# Minibinder variants against a thioesterase superfamily protein

The binder covers an exposed β-strand edge, a neighbouring helix and the nearby loops of a thioesterase superfamily protein from Cupriavidus. This surface offers backbone hydrogen bonds along the strand and a hydrophobic patch between strand and helix, with acidic side chains around the rim.

Target sequence: MADNTFMGEGTPARFATRLKLRNQDTDQFRHVNNAAIATFFEEARMAIFMQDTLADCMEDRHVVVAHLAIDFIAEIFYPGEIDVMTTPIRTGNTSFELTQALYAGGNLCARSSATCVLMDSKQGRPTRLPDPLRQQLVPPVPSACCDAS

Starting binder: GLPPRRHPVRIEVKLREAGGKMPEGRELWKELLNKYVSRMMRAPSEAEAERLLRQFNAEMRERARALR

The two are predicted to dock like this:
Amino acid sequence: MADNTFMGEGTPARFATRLKLRNQDTDQFRHVNNAAIATFFEEARMAIFMQDTLADCMEDRHVVVAHLAIDFIAEIFYPGEIDVMTTPIRTGNTSFELTQALYAGGNLCARSSATCVLMDSKQGRPTRLPDPLRQQLVPPVPSACCDAS
Amino acid sequence: GLPPRRHPVRIEVKLREAGGKMPEGRELWKELLNKYVSRMMRAPSEAEAERLLRQFNAEMRERARALR
Repeated sequence: MADNTFMGEGTPARFATRLKLRNQDTDQFRHVNNAAIATFFEEARMAIFMQDTLADCMEDRHVVVAHLAIDFIAEIFYPGEIDVMTTPIRTGNTSFELTQALYAGGNLCARSSATCVLMDSKQGRPTRLPDPLRQQLVPPVPSACCDAS
Repeated sequence: GLPPRRHPVRIEVKLREAGGKMPEGRELWKELLNKYVSRMMRAPSEAEAERLLRQFNAEMRERARALR
């Protein structure tokens, strides 16, 4: 079950996914291979969609990625853990956009953006974001107006 | 440790505008990430990194065509 970062009432959710590196994620030089980095971003996205609270509204639906960009910033070395922070940035009727950042040892090592579309699995067509999913995808908003002290 | 190189590389993948029609495209492009990305990050110049990116994109198209 995915761990989600929650900053309080009224604050949009931000998701955090921690993954342990495995030797099979590395190449012959103990560098985490770049295909694995793409998979880590995918796993972090799936952790959002597979939450128990979304199971009913996601029945007979699946997410496809229409556009994906990955910035490879620094190499990652086994062993260790990584953290993927996933932040929604906007929603449309059937689509949404996520940005993701991958940290190893506190260092930003990769960044990704994904444009995702919710598909009706039986009809093979885009379908409207159900309200429980839409609520999970509210972008974060700065709390600038709340600083009376 | 610290990562040995900090020359960022950006890879973009567009699935066909409605649904990603490259067969095994997710696996194909991930294999090519392993082949090209570290070389691009370690390239001695921006021009060499760009050349490698063009090779990545050309190979993506070639292998997708061969899978048909």

The 68-residue binder pairs its Val9, Ile11, Val13 and Leu15 with the backbone of target Phe72, Ile70, Leu68 and Ala66, respectively. Its first helix lies alongside, against the target helix from Asn34 to Glu42. All structures here are computer models, and the outcomes are predicted from them rather than measured. Each mutant is built from and compared with the incumbent, the best design up to that point, and every substitution is in the binder.

## 1. Valine 9 to arginine

Changing valine 9 to arginine has a strongly negative predicted effect. Binder Val9 makes a backbone hydrogen bond with target Phe72, whereas the mutant cannot be placed reliably on the target. Valine's branched side chain favors strand geometry, so a long, charged replacement may unsettle the pairing. The starting design remains the incumbent.

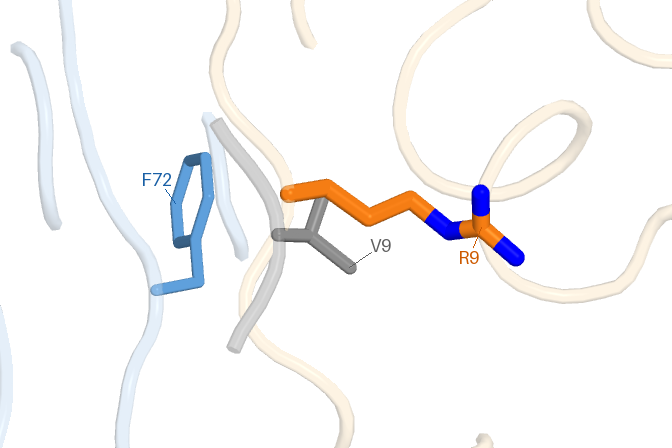
Valine 9 to arginine beside target Phe72, with the old side chain gray, the new one orange and the target's residues blue. Here and below, any dashes link polar atoms that lie close in one sampled model; the description keeps to bonds found in a majority of the models.

## 2. Leucine 15 to glutamate and valine 37 to phenylalanine

The mutant combining leucine 15 to glutamate with valine 37 to phenylalanine ranks far worse and is dropped. In the incumbent, Leu15 rests against target Val65, and Val37 against target Asn34 and Phe72. The mutant has no dependable modeled position. Charge at a hydrophobic contact or crowding by the ring could be responsible.

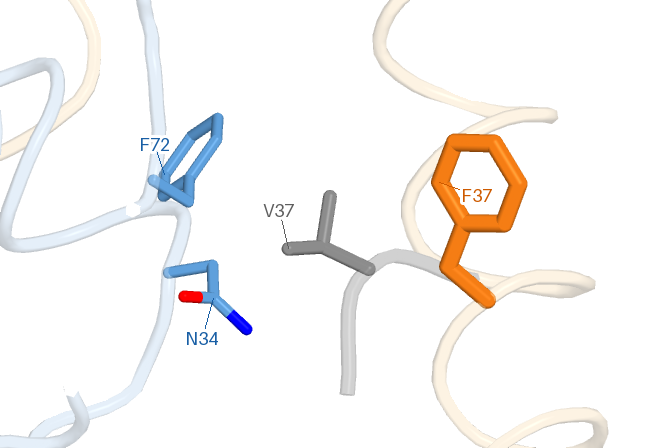
Valine 37 to phenylalanine near target Asn34 and Phe72, with the mutant laid onto the earlier design's pose.

## 3. Valine 37 to lysine

On its own, valine 37 to lysine ranks far worse, leaving the incumbent in place. Again the model settles on no convincing complex. The valine's snug contact with target Asn34 and Phe72 probably leaves little room for a long side chain whose charge needs water.

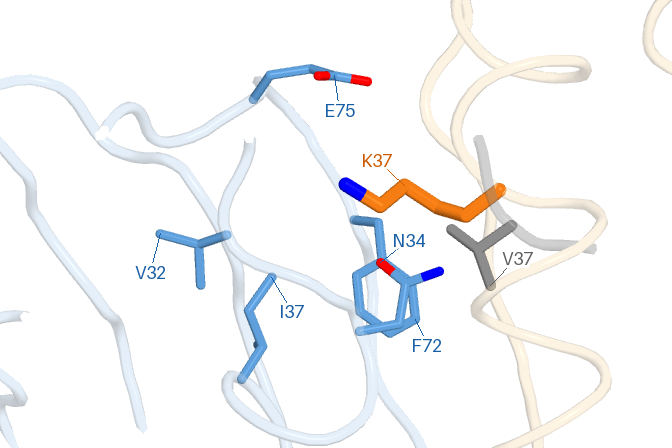
Valine 37 to lysine among target Val32, Asn34, Ile37, Phe72 and Glu75.

## 4. Arginine 5 to isoleucine

The predicted effect of arginine 5 to isoleucine is positive. Arg5, in the binder's opening loop, has no stable partner, while Ile5 leans against target Glu75. Binder Leu2 also reaches target Phe29, although binder Ser38 loses its hydrogen bond to target Asn34. A less flexible, nonpolar residue may help the loop settle on the surface. This mutant becomes the incumbent.

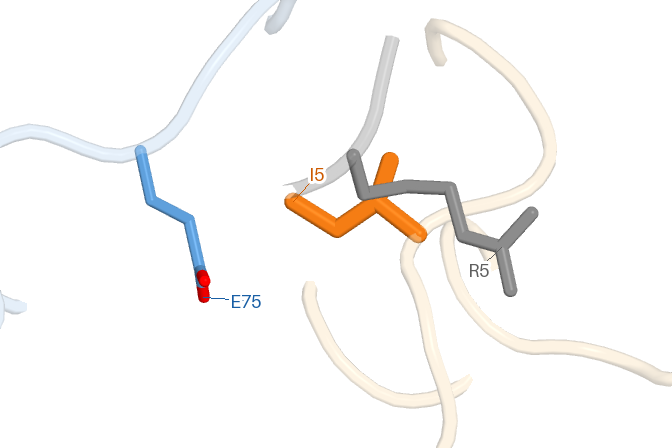
Arginine 5 to isoleucine next to target Glu75.

## 5. Lysine 30 to phenylalanine and valine 37 to threonine

Together, lysine 30 to phenylalanine and valine 37 to threonine rank far worse, and neither is kept. Binder Phe30 still touches the target helix but lacks the lysine's hydrogen bond to target Thr39 and salt bridge with target Glu42. Binder Thr37 retains the valine's neighbours and adds a hydrogen bond to target Asn34. The lost charge pair or the added polarity beside target Phe72 may outweigh the new contacts.

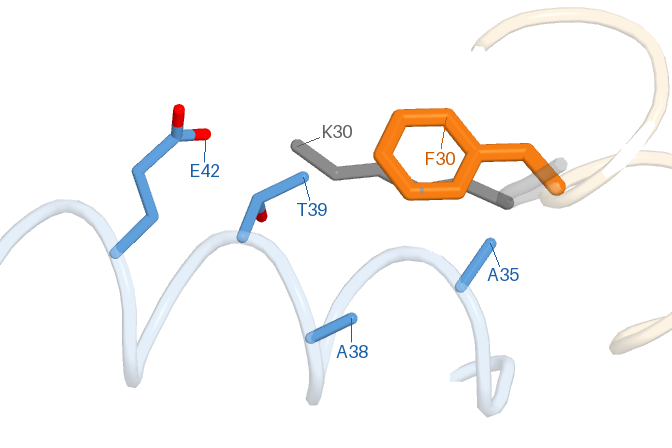
Lysine 30 to phenylalanine with target Ala35, Ala38, Thr39 and Glu42.

## 6. Isoleucine 5 to leucine

With isoleucine 5 to leucine, the design ranks worse, so Ile5 stays. The leucine touches target Ala74 as well as Glu75, and binder Ser38 regains its hydrogen bond, but binder Leu2 leaves target Phe29. Side-chain shape may matter here through the way it positions the whole loop.

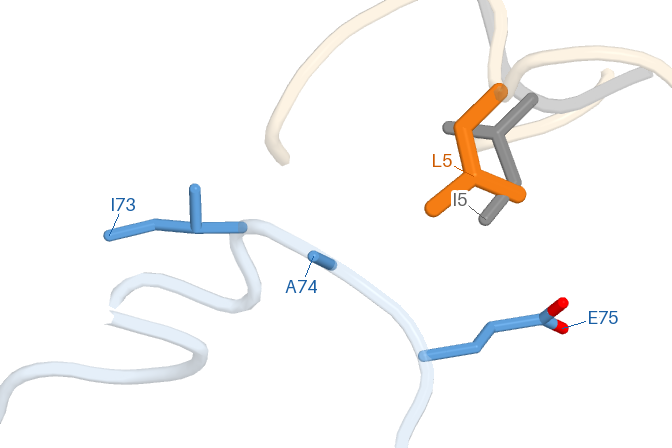
Isoleucine 5 to leucine beside target Ile73, Ala74 and Glu75.

## 7. Glycine 1 to serine and methionine 41 to arginine

Pairing glycine 1 to serine with methionine 41 to arginine has a negative predicted effect, and the incumbent holds. Binder position 1 has no lasting target contact in either form. Binder Met41 lies against target Phe72 and Ile73, while Arg41 keeps only Phe72. Poorer hydrophobic coverage is a plausible cause, though the substitutions are not tested separately.

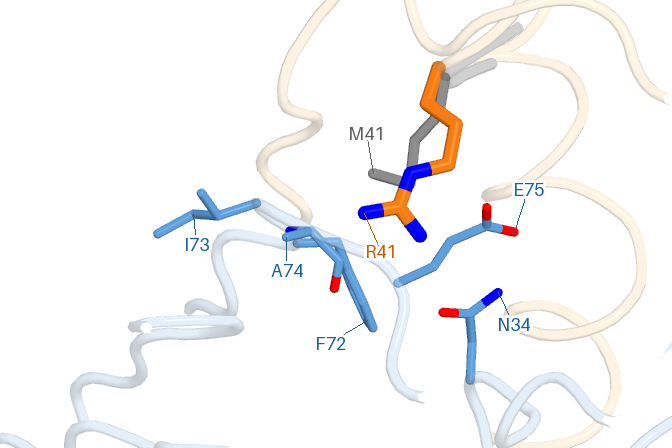
Methionine 41 to arginine with target Asn34, Phe72, Ile73, Ala74 and Glu75.

## 8. Glycine 20 to aspartate

Glycine 20 to aspartate leaves the ranking about level and is not adopted. The glycine's backbone hydrogen bond to target His62 disappears, and the aspartate only grazes target Val64 and Val65. That bond from the binder's loop seems to contribute little.

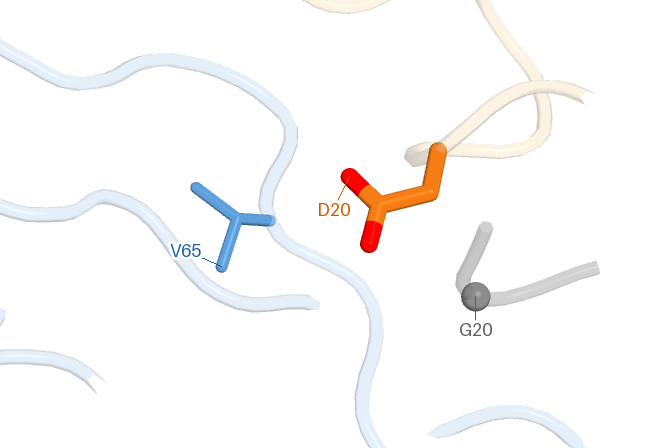
Glycine 20 to aspartate near target Val65, with the old binder laid onto the new pose.

## 9. Tryptophan 29 to leucine

The mutant carrying tryptophan 29 to leucine ranks better and takes over as incumbent. Binder Trp29 sits against target Ala38 and Leu68, whereas Leu29 merely brushes target Leu68. The contacts do not explain the gain. Perhaps the smaller side chain lets the binder's helix sit with less strain.

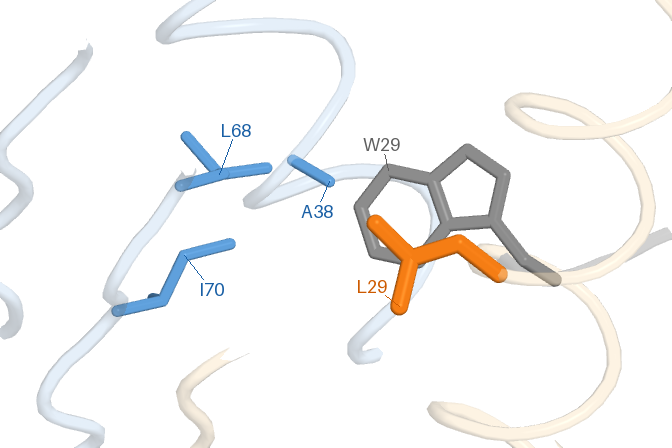
Tryptophan 29 to leucine facing target Ala38, Leu68 and Ile70.

## 10. Arginine 26 to lysine

For arginine 26 to lysine, the predicted effect is neutral. The lysine preserves the salt bridge with target Glu42 and also rests against that residue. Exchanging one long, positive side chain for another apparently alters little, and the incumbent is unchanged.

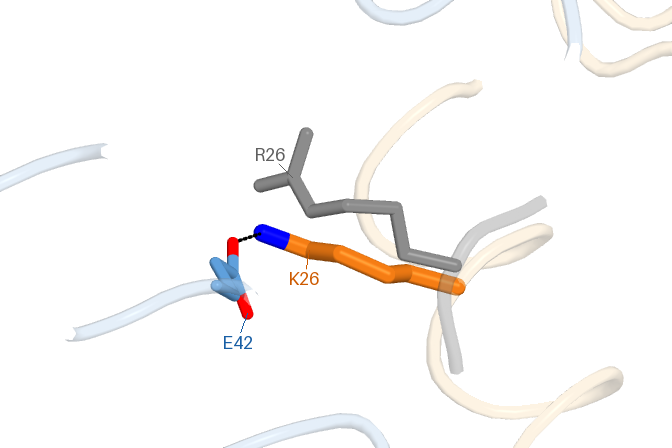
Arginine 26 to lysine beside target Glu42.

## 11. Lysine 30 to phenylalanine and valine 37 to leucine

Lysine 30 to phenylalanine, combined with valine 37 to leucine, ranks far worse and is discarded. Binder Leu37 keeps the valine's partners, but Phe30 touches only target Ala38, giving up the polar links to target Thr39 and Glu42. The binder's Asn34 also loses its hydrogen bond to the backbone of the target's Asn34. Both Phe30 mutants fare badly, which suggests the lysine matters, although each also alters position 37.

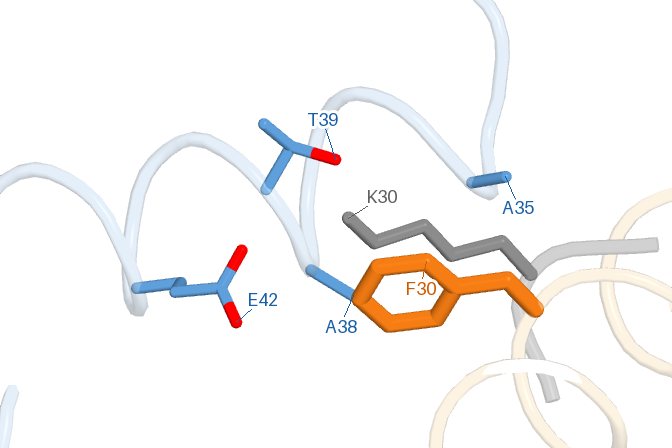
Lysine 30 to phenylalanine alongside target Ala35, Ala38, Thr39 and Glu42.

## 12. Glycine 19 to aspartate

The ranking hardly moves with glycine 19 to aspartate, so the glycine is retained. Binder Gly19 only skims target His62 and Met119, and Asp19 finds no consistent partner. This loop position appears too peripheral for the added charge to matter.

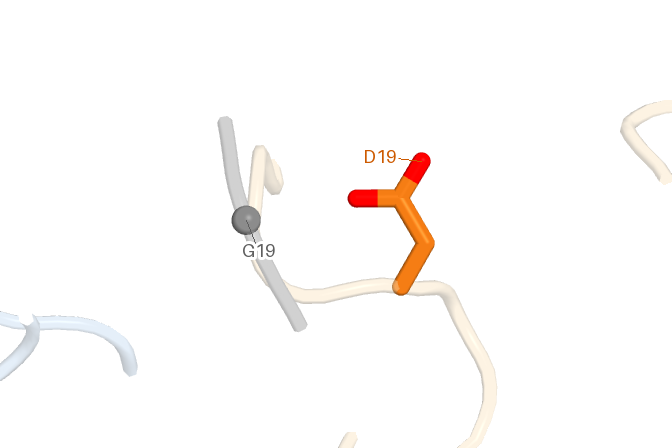
Glycine 19 to aspartate, with the old binder laid onto the new pose and no target residue near enough to draw.

## 13. Valine 9 to glutamate

Valine 9 to glutamate gives a strongly negative predicted effect, and the incumbent stands. The backbone hydrogen bond with target Phe72 survives, so the contacts offer no explanation. Since arginine also ranks far worse here, the likely issue is the loss of a compact, nonpolar strand former, whichever charge replaces it.

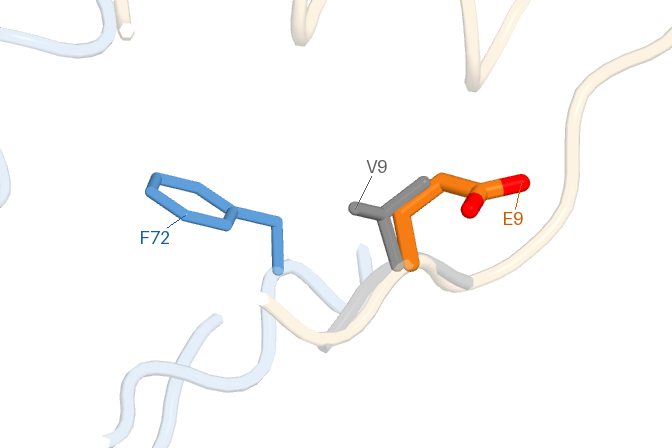
Valine 9 to glutamate next to target Phe72.

## 14. Arginine 10 to methionine and methionine 41 to tyrosine

A mutant with arginine 10 to methionine and methionine 41 to tyrosine ranks far worse and is set aside. Binder Met10 touches target Asp71 but cannot form the arginine's salt bridge. Binder Tyr41 meets target Phe72 without reaching Ile73, and binder Ile11 loses its side-chain contact with target Phe72. Despite new contacts elsewhere, the missing charge, the bulky ring or both may spoil the fit.

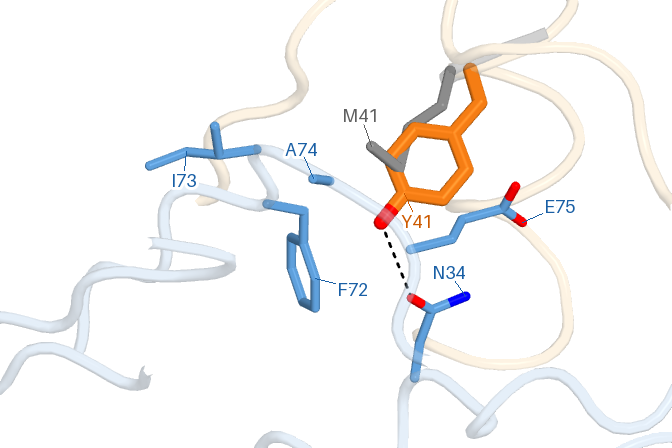
Methionine 41 to tyrosine among target Asn34, Phe72, Ile73, Ala74 and Glu75.

## 15. Lysine 14 to aspartate and arginine 26 to methionine

Combining lysine 14 to aspartate with arginine 26 to methionine has a positive predicted effect, and both enter the incumbent. Binder position 14 makes only glancing contact with target Ala66 and His67 in either form. Position 26 trades its salt bridge with target Glu42 for nonpolar contact with target Val65 and Leu68. Binder Arg16 and Met22 now reach target Ala66, and binder Pro23 meets target Val64. Better coverage of this hydrophobic patch may explain the gain, but neither substitution can be credited alone.

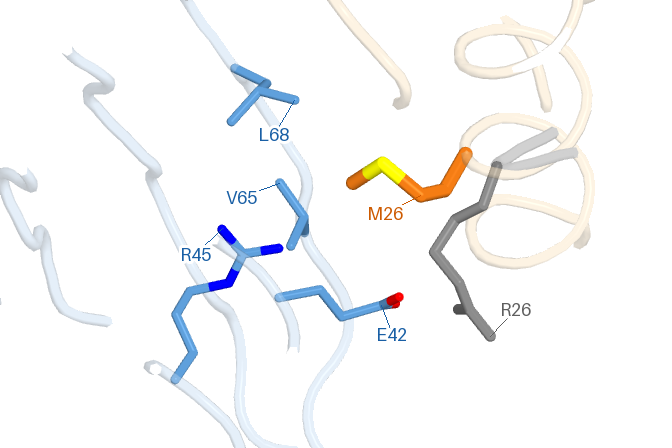
Arginine 26 to methionine with target Glu42, Arg45, Val65 and Leu68.

## 16. Asparagine 34 to tyrosine

Asparagine 34 to tyrosine ranks about even with the incumbent and is not carried forward. The tyrosine stays against target Asn33 and Ala35 but gives up the hydrogen bonds to the backbone of target Asn34 and Ala35. Binder Lys30 also loses touch with target Ala35. The ring's broader surface may compensate.

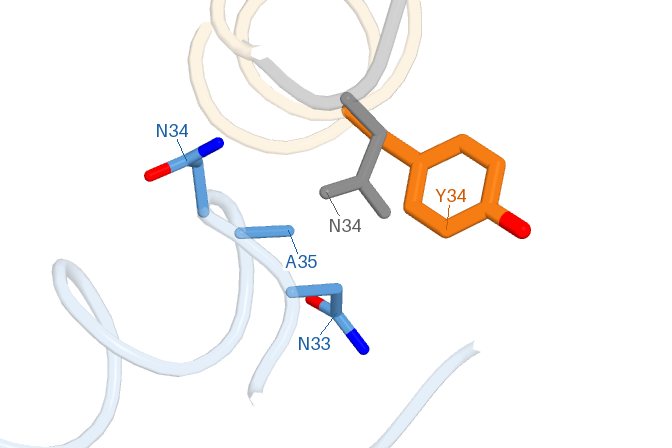
Binder asparagine 34 to tyrosine beside target Asn33, Asn34 and Ala35.

## The resulting design and what the target wants

The best design overall is mutant 15, which ranks far better than the start. It carries arginine 5 to isoleucine, lysine 14 to aspartate, arginine 26 to methionine and tryptophan 29 to leucine.

Final binder: GLPPIRHPVRIEVDLREAGGKMPEGMELLKELLNKYVSRMMRAPSEAEAERLLRQFNAEMRERARALR

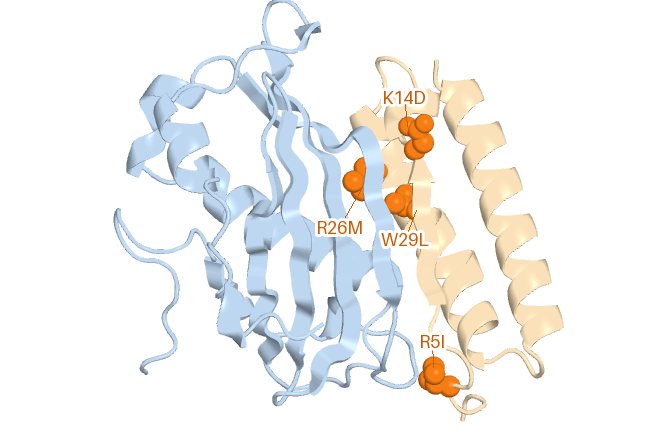
The whole final complex, with the target pale blue, the binder pale orange and side chains that differ from the start as orange spheres.

The predictions favor a binder that extends the target's sheet through Val9, Ile11, Val13 and Leu15, and surrounds target Phe72 with nonpolar side chains from binder Ile11, Leu33, Val37 and Met41. They prefer isoleucine to arginine or leucine at binder position 5, and leucine to tryptophan at 29. Methionine at 26, tested together with aspartate at 14, suits the patch at target Val65 and Leu68.

At the acidic rim, the favored design keeps binder Arg10, Lys30 and Arg42 paired with target Asp71, Glu42 and Glu75, respectively, though no mutant isolates these salt bridges. Binder positions 19 and 20 tolerate aspartate, and 34 tolerates tyrosine.

The clearest things to avoid for predicted binding are a charged residue at binder position 9 and lysine at 37. On the less direct evidence of paired substitutions, the predictions also disfavor other replacements of binder Val37, methionine at 10, glutamate at 15, phenylalanine at 30, and arginine or tyrosine at 41.